Substitutions in a minibinder against spore protease YyaC

The binder covers a mostly helical surface of the spore protease YyaC from Bacillaceae, where segments from both ends of the target sequence present aromatic and aliphatic side chains among lysines and arginines. The structures and binding effects described here may be plausible, but all are computed and none is measured.

Target sequence: MNYGQLFKEKNQPSGRYHIHEPLAIQHMAKTIFSFLPIEPDTPITVVCIGSDRSTGDSLGPLIGTKLLERRCPSFSVFGTLNSPVHAKNLEETLESIHQTERKPWIIALDACLGRTESVGYMTVNNGPVYPGVAVKKQLPPVGDMHMTGIVNVAGYMEMLVLQNTRLSLVMDMANAMSGALLRAACWHERRQEVLYPSAERKIT

Starting minibinder, 80 residues: DEWDEVERLAERIFERLGIDERTRRAFRRSFRQFRRDWEELYREAAAESEEAVRLALKMLRVYLDIELDELRDIVRDKGY

In silico complex, binder last:
């Protein structure tokens, strides 16, 4: 049996982090890292869901844009401000990813609306997210894990709520979530080299 | 033990730089959870094989480096 399964079999706890709590970025990164697959040569792909049509729905595309600007190591990235992944192209994008990568591990991320006391929280969770809160279309679940940012209060007229969401909050979340993903990617690269050193792989 | 060495280093940094108590508590909670996670990994590896134990010990270095990265961030940012 590949020892990678041994190091991955644990049911890891989800995480919930307020944008302003101490070490939010570092602790999100630890949780992301704990979910990542240990098996060698597993593609890791971030799918950033959203659009630039409102501040509230721009969280995903902002994160994706920041990841590309910083050249996130090891992770493929889909969904940016210039090339968003949204309701109309999500299924196409997922099909393309699965056709070009063998059994990718997908990190889905999306903005969401929540209770008043939940606004400002970011989450990291096992399992897929159900996107499309604001568009009313039934979309397939996305990801082997997911991240959310709770950008505003859920309720009536959610499209207007998204349009009136504070850009400063969305930017702070985008900085924190992209920062956490970048750290997790770097740690994942180190872990892969420790577990599967390139020099040892050449000895077959 | 190496976990204790990193924890002692963290406490010296906290005192020397006057790191606020909320940040110290956040670090300690997360550090102790990460240590417990590795200790559980080690126990499972010991039940599997000697080779699994060797890999778990290599992973110890990765986990400790992550804690050191967090401490470096705290030093850089000073006074969250």
């Amino acid at each position: 049996m590949n020892y990678g399964q041994l190091f991955k079999e644990k049911n890891q706890p989800s995480g919930r982090y307020h944008i302003h709590e101490p070490l939010a970025i570092q602790h999100m990164a630890k949780t992301i890292f704990s979910f990542l697959p240990i098996e060698p040569d597993t593609p890791i792909t971030v799918v950033c869901i959203g659009s630039d049509r409102s501040t509230g729905d721009s969280l995903g595309p902002l994160i994706g844009t920041k990841l590309l600007e910083r050249r996130c190591p090891s992770f493929s990235v889909f969904g940016t401000l210039n090339s968003p992944v949204h309701a109309k192209n999500l299924e196409e994008t997922l099909e393309s990813i699965h056709q070009t990568e063998r059994k990718p591990w997908i990190i889905a991320l999306d903005a969401c609306l929540g209770r008043t006391e939940s606004v400002g929280y970011m989450t990291v969770n096992n399992g897929p997210v159900y996107p499309g809160v604001a568009v009313k279309k039934q979309l397939p679940p996305v990801g082997d894990m997911h991240m959310t940012g709770i950008v505003n209060v859920a309720g009536y007229m959610e499209m207007l709520v998204l349009q009136n969401t504070r850009l400063s909050l969305v930017m702070d979340m985008a900085n924190a979530m992209s920062g956490a993903l970048l750290r997790a990617a770097c740690w994942h690269e180190r872990r892969q080299e420790v577990l599967y050193p390139s020099a040892e792989r050449k000895i077959t | 033990d190496e976990w204790d060495e990193v924890e002692r280093l963290a406490e010296r940094i906290f005192e020397r730089l006057g790191i606020d108590e909320r940040t110290r508590r956040a670090f300690r909670r997360s550090f102790r959870q990460f240590r417990r996670d590795w200790e559980e990994l080690y126990r499972e590896a010991a039940a599997e094989s000697e080779e699994a134990v060797r890999l778990a010990l290599k992973m110890l270095r990765v986990y400790l480096d992550i804690e050191l990265d967090e401490l470096r961030d705290i030093v850089r940012d000073k006074g969250y």

The binder meets this surface with its second and third helices. Each variant is made from the template, meaning the best design so far.

1. The substitution is I to M at position 66 in binder helix 3, where isoleucine lies against target K30, F33 and W187. The variant ranks better and becomes the template. Methionine stays against F33 and W187, and its flexible, unbranched chain may fit these rings more comfortably.

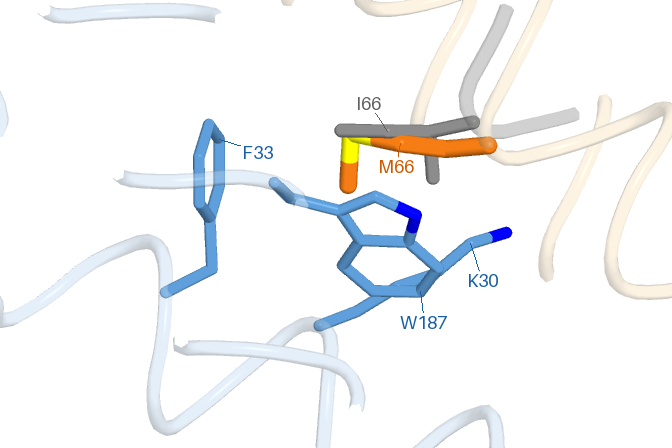
I to M at position 66, with the old side chain in gray, the new one in orange, and target K30, F33 and W187 in blue. Only one of the repeated predictions is pictured each time, with dashes for its possible hydrogen bonds; the discussion ignores those that don't recur across predictions.

2. D to N at position 37 neutralizes a helix 2 residue that has no lasting target contact in the template. Predicted affinity is essentially unchanged, so D37 stays. The asparagine only grazes target E9 and Q12, which suggests that charge matters little here.

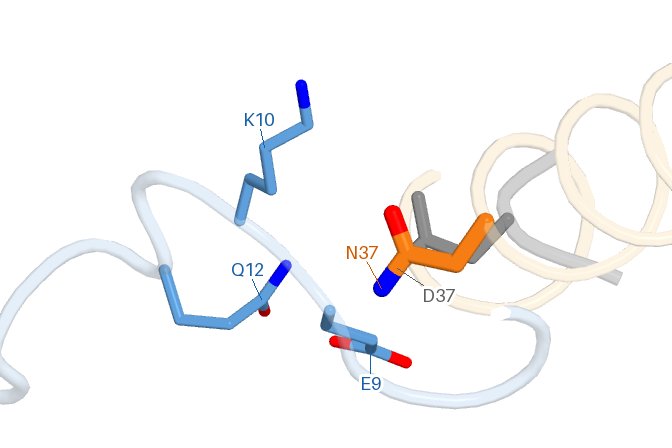
D to N at position 37, with target E9, K10 and Q12.

3. This variant combines L to I at position 41 with D to F at position 69. The leucine, in helix 2, rests on target F7, while the aspartate, in helix 3, hydrogen-bonds to target W187 and forms a salt bridge with R190. Computed binding goes up, and both substitutions enter the template. I41 still meets F7, and F69 now lies against W187, as does binder D65. Covering the tryptophan may repay the lost polar bonds, though neither substitution can be credited alone.

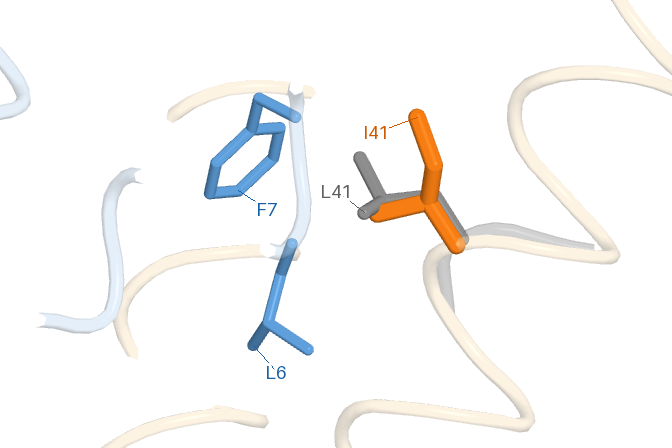
L to I at position 41, with target L6 and F7.

4. In helix 3, E to R at position 70 comes with I to L at position 74. The glutamate touches target L23 and Q26, hydrogen-bonds to H27 and pairs with K30; the isoleucine touches L23. The variant ranks far worse and is dropped. R70 keeps L23 and Q26 but loses both polar bonds, L74 makes no stable contact, and binder S30 and F34 let go of H27 and K30. A positive charge near K30 is a likely problem, but the loss at position 74 may contribute.

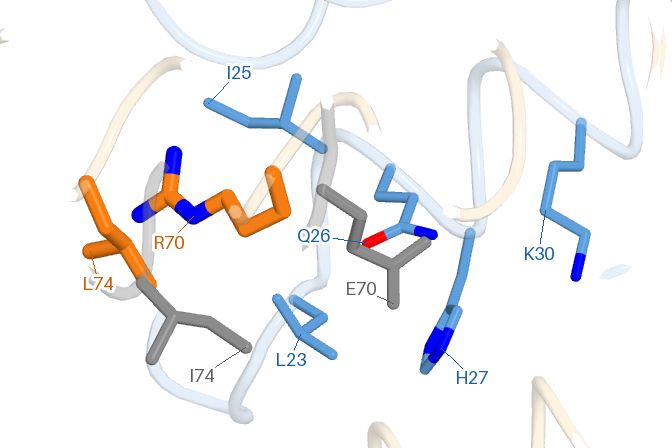
E to R at position 70 and I to L at position 74, with target L23, Q26, H27 and K30.

5. Here R to S at position 22 accompanies V to Y at position 62. The arginine, in helix 2, leans on target P22, and the valine, in helix 3, skims W187, R190 and V194. Predicted affinity decreases sharply, and the template stands. Serine hardly reaches P22, tyrosine lies against R190, and binder Y63 and D65 lose target F33 and W187, respectively. The bulky ring may displace its neighbors, although its effect cannot be separated from that of the serine.

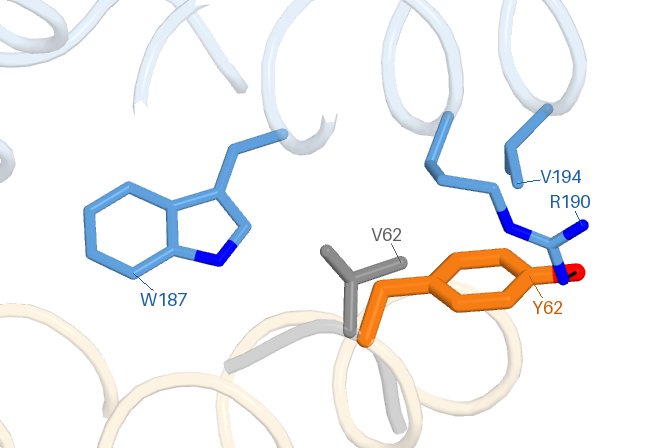
V to Y at position 62, with target W187, R190 and V194.

6. E to P at position 51 replaces a residue that sits against target Y3, near the start of helix 3. It is computed to be strongly unfavorable and is not kept. Proline still touches Y3, but binder S30, F34 and Y63 lose contacts farther along the interface. Its constrained backbone may alter how the helix is seated.

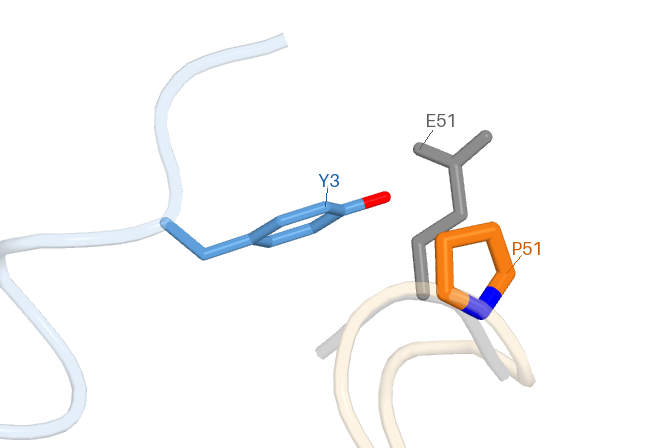
E to P at position 51, with target Y3.

7. At the same contact with target Y3, E to D at position 51 keeps the charge on a shorter chain. Computed binding goes down, so E51 remains. Aspartate also reaches Y3, while binder Y63 again leaves target F33. Glutamate generally supports a helix better than either replacement, which could account for both results.

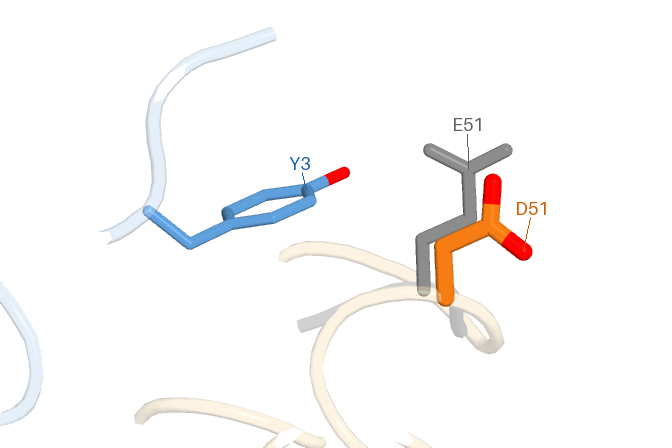
E to D at position 51, with target Y3.

8. Helix 2 receives E to T at position 40 and E to V at position 44. E40 has no regular partner on the target, whereas E44 forms a salt bridge with target K10. The pair ranks much worse and is discarded. T40 remains out of contact, and V44 trades the bridge for a contact with target L6. The lost charge pair may be responsible, as may the addition of beta-branched residues, which suit helices poorly.

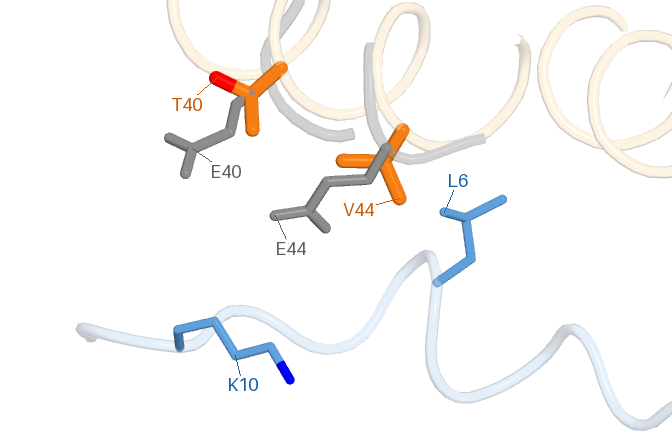
E to V at position 44 and E to T at position 40, with target L6 and K10.

9. K to R at position 58 is combined with M to I at position 66. The lysine brushes target V194, and the methionine in this template contacts K30, F33 and W187. Predicted affinity decreases, and neither is adopted. R58 gains a hydrogen bond to the V194 backbone and I66 keeps the same partners, but binder Y63 and D65 lose their contacts with F33 and W187. Given variant 1, the return to isoleucine is the likelier cause.

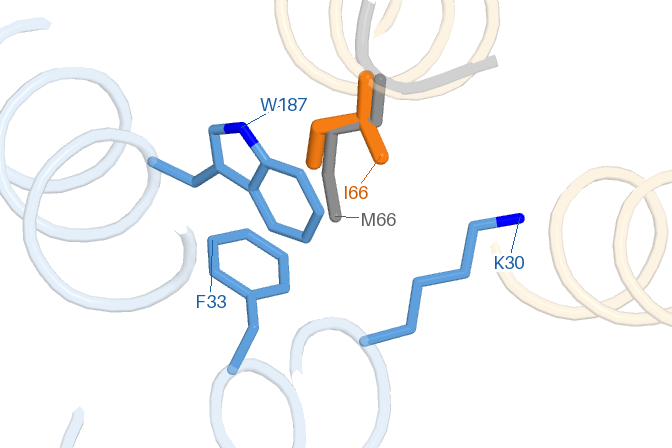
M to I at position 66, with target K30, F33 and W187.

10. E to S at position 70 shortens the side chain that spans target L23, Q26, H27 and K30. Computed binding goes down steeply, leaving the template as it is. Serine retains only L23, and binder S30 and F34 also lose H27 and K30. Since no positive charge is added, losing the glutamate's reach and bonding seems costly in itself.

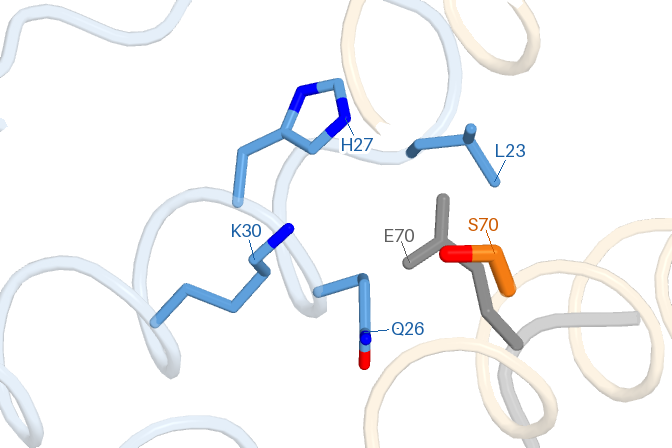
E to S at position 70, with target L23, Q26, H27 and K30.

11. A to V at position 56 enlarges a helix 3 residue that just reaches target F7. This ranks far worse, and alanine stays. Valine contacts target Y3 instead, while binder F34 and E70 lose target K30 and L23, respectively. Such distant losses suggest that the added bulk shifts the binder on the surface.

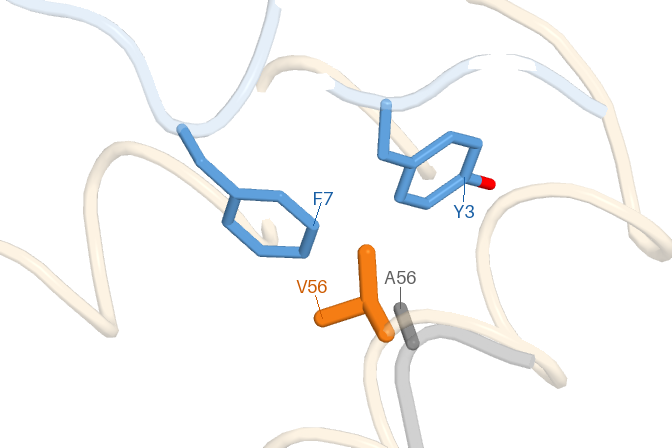
A to V at position 56, with target Y3 and F7.

12. F to L at position 34 removes a helix 2 ring that rests against target K30 and F33. The variant ranks about level with the template, which keeps F34. Leucine makes no persistent target contact, so the ring's contacts apparently contribute little, and their loss in other variants may be only a symptom.

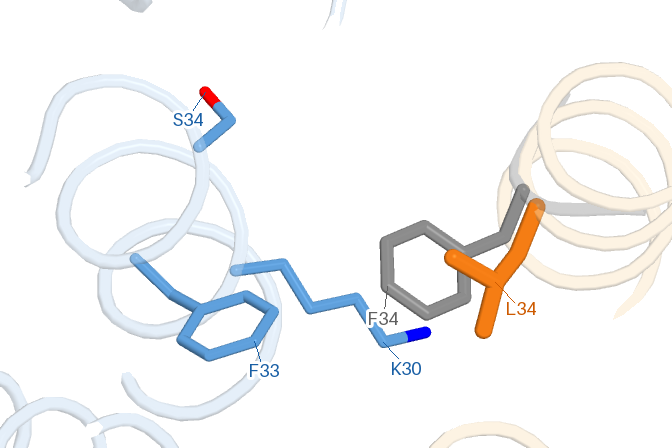
F to L at position 34, with target K30, F33 and S34.

13. E to L at position 70 puts a hydrophobic chain where glutamate touches target L23 and Q26 and bonds to H27 and K30. It is computed to be very unfavorable and is set aside. Leucine holds only Q26. Comparable bulk appears to be no substitute for a carboxylate that can accept a hydrogen bond and balance the lysine's charge.

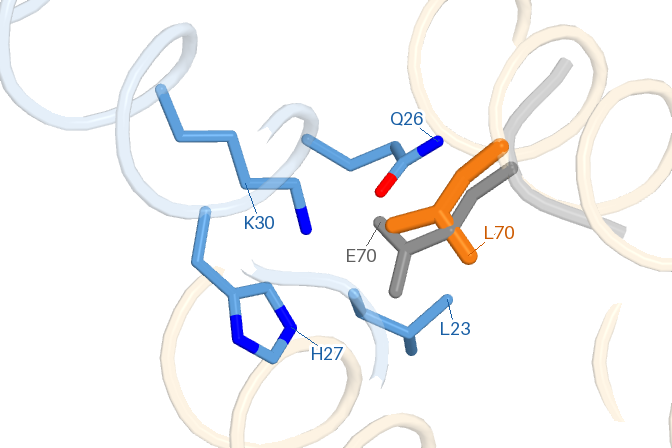
E to L at position 70, with target L23, Q26, H27 and K30.

14. R to I at position 61 changes a helix 3 residue in glancing contact with target R190. Predicted affinity decreases greatly, so R61 is retained. Isoleucine is just as marginal a partner for R190, and the local contacts do not explain the result. Elsewhere, binder S30, F34 and Y63 lose contacts and D37 comes near the like-charged target E9, hinting at a shifted fit.

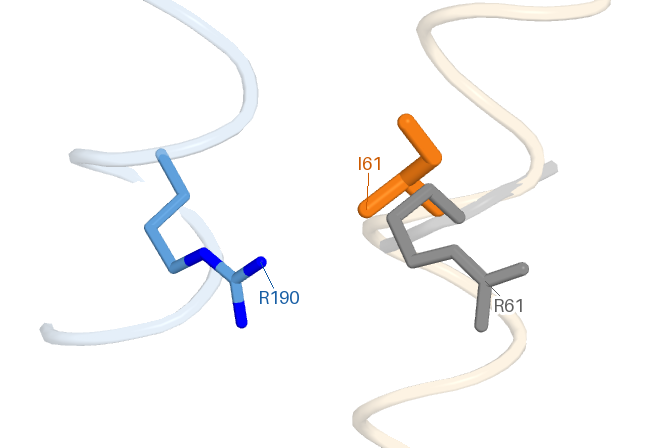
R to I at position 61, with target R190.

15. D to Q at position 65 and E to T at position 70 both remove acids from helix 3. The aspartate touches target W187 and forms a salt bridge with R190, and the glutamate bonds to H27 and K30. The combination ranks worse and is not carried forward. Q65 keeps W187 and hydrogen-bonds to R190, while T70 touches only L23 and Q26. The missing bonds at position 70 probably matter again, though the contacts leave it unclear why this penalty is milder.

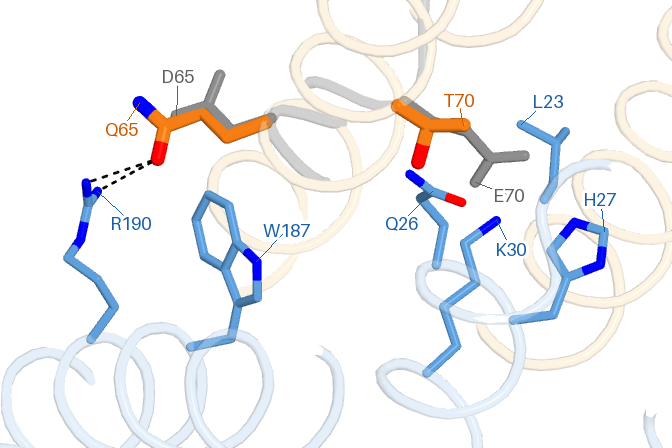
E to T at position 70 and D to Q at position 65, with target L23, Q26, H27, K30, W187 and R190.

16. F to H at position 69 exchanges the ring that lies on target W187. Computed binding goes down, and F69 stays. Histidine still meets W187, but binder D65 sits less snugly against target R190. A smaller, more polar ring probably covers the tryptophan less well, in keeping with the reading of variant 3.

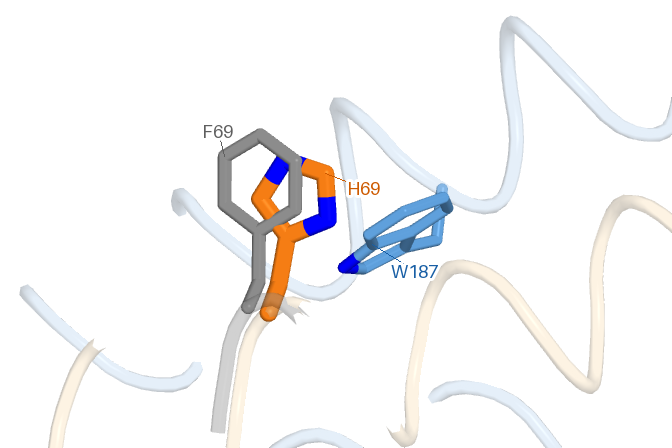
F to H at position 69, with target W187.

17. D to E at position 65 lengthens the acid that touches target W187 and pairs with R190. The change is computed to be roughly neutral, and the template is retained. Glutamate preserves both the W187 contact and the salt bridge, while binder V62 takes over from M59 against target R191 and V194. The site seems to accept either length of acid.

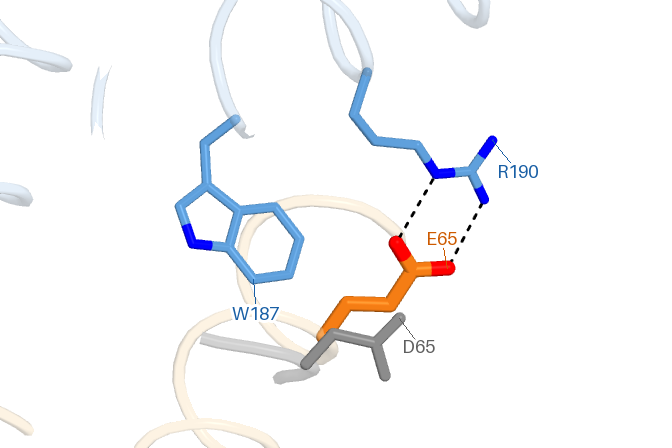
D to E at position 65, with target W187 and R190.

18. D to G at position 73 removes a helix 3 side chain that hydrogen-bonds to target Q26 and forms a salt bridge with R183. Predicted affinity decreases sharply, and the variant is dropped. Glycine has no lasting contact with the target. The lost bonds are the likely cause, perhaps compounded by glycine's tendency to loosen a helix.

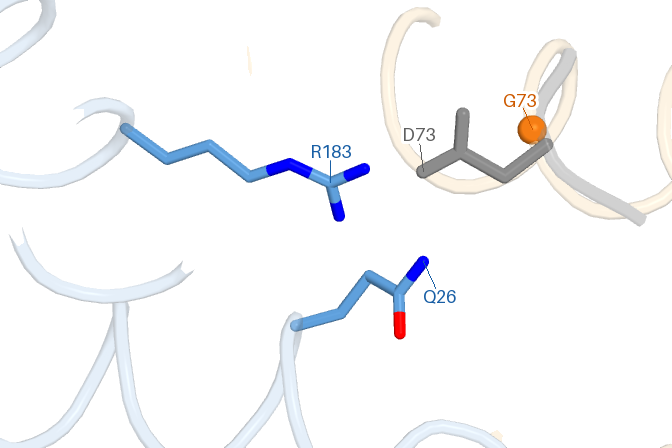
D to G at position 73, with target Q26 and R183.

The best design is variant 3, which carries I41, M66 and F69. It ranks far better than the starting design, and its interface is predicted with confidence.

Its sequence: DEWDEVERLAERIFERLGIDERTRRAFRRSFRQFRRDWEEIYREAAAESEEAVRLALKMLRVYLDMELFELRDIVRDKGY

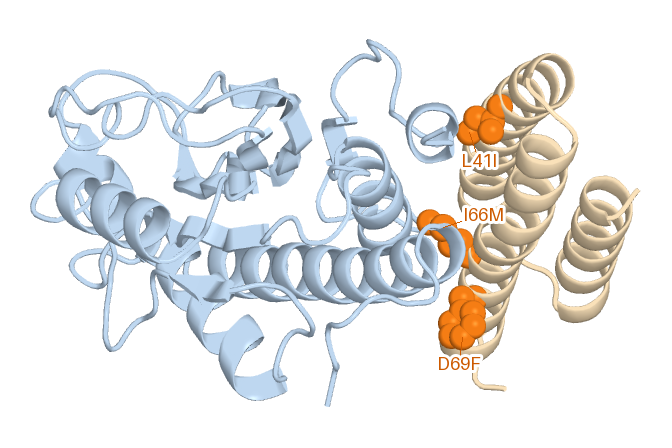
The whole final complex, with the target in pale blue, the binder in pale orange, and side chains that differ from the start as orange spheres.

The predictions favor a binder that covers the target's aromatic residues with nonpolar side chains and meets the nearby basic residues with acids. On binder helix 3, that means methionine in preference to isoleucine at position 66, against target F33 and W187, and phenylalanine in preference to histidine at position 69, against W187. Binder I41, A52, L55 and M59 cover the patch formed by target Y3, F7, V194 and L195, although none is varied alone.

The clearest polar preference is for glutamate at binder position 70, bonded to target H27 and K30, since every variant that replaces it ranks worse. The predictions also favor keeping binder D73 against target Q26 and R183, and accept either acid at position 65 beside R190. Binder E44 against target K10 may matter too, while position 37 tolerates asparagine and position 34 tolerates leucine.

The changes to avoid, on these predictions, are removing the acids at positions 70 and 73, placing proline or aspartate at 51, enlarging A56 to valine, and replacing R61 with isoleucine. Those last two show that a residue can matter to computed binding even when it scarcely meets the target.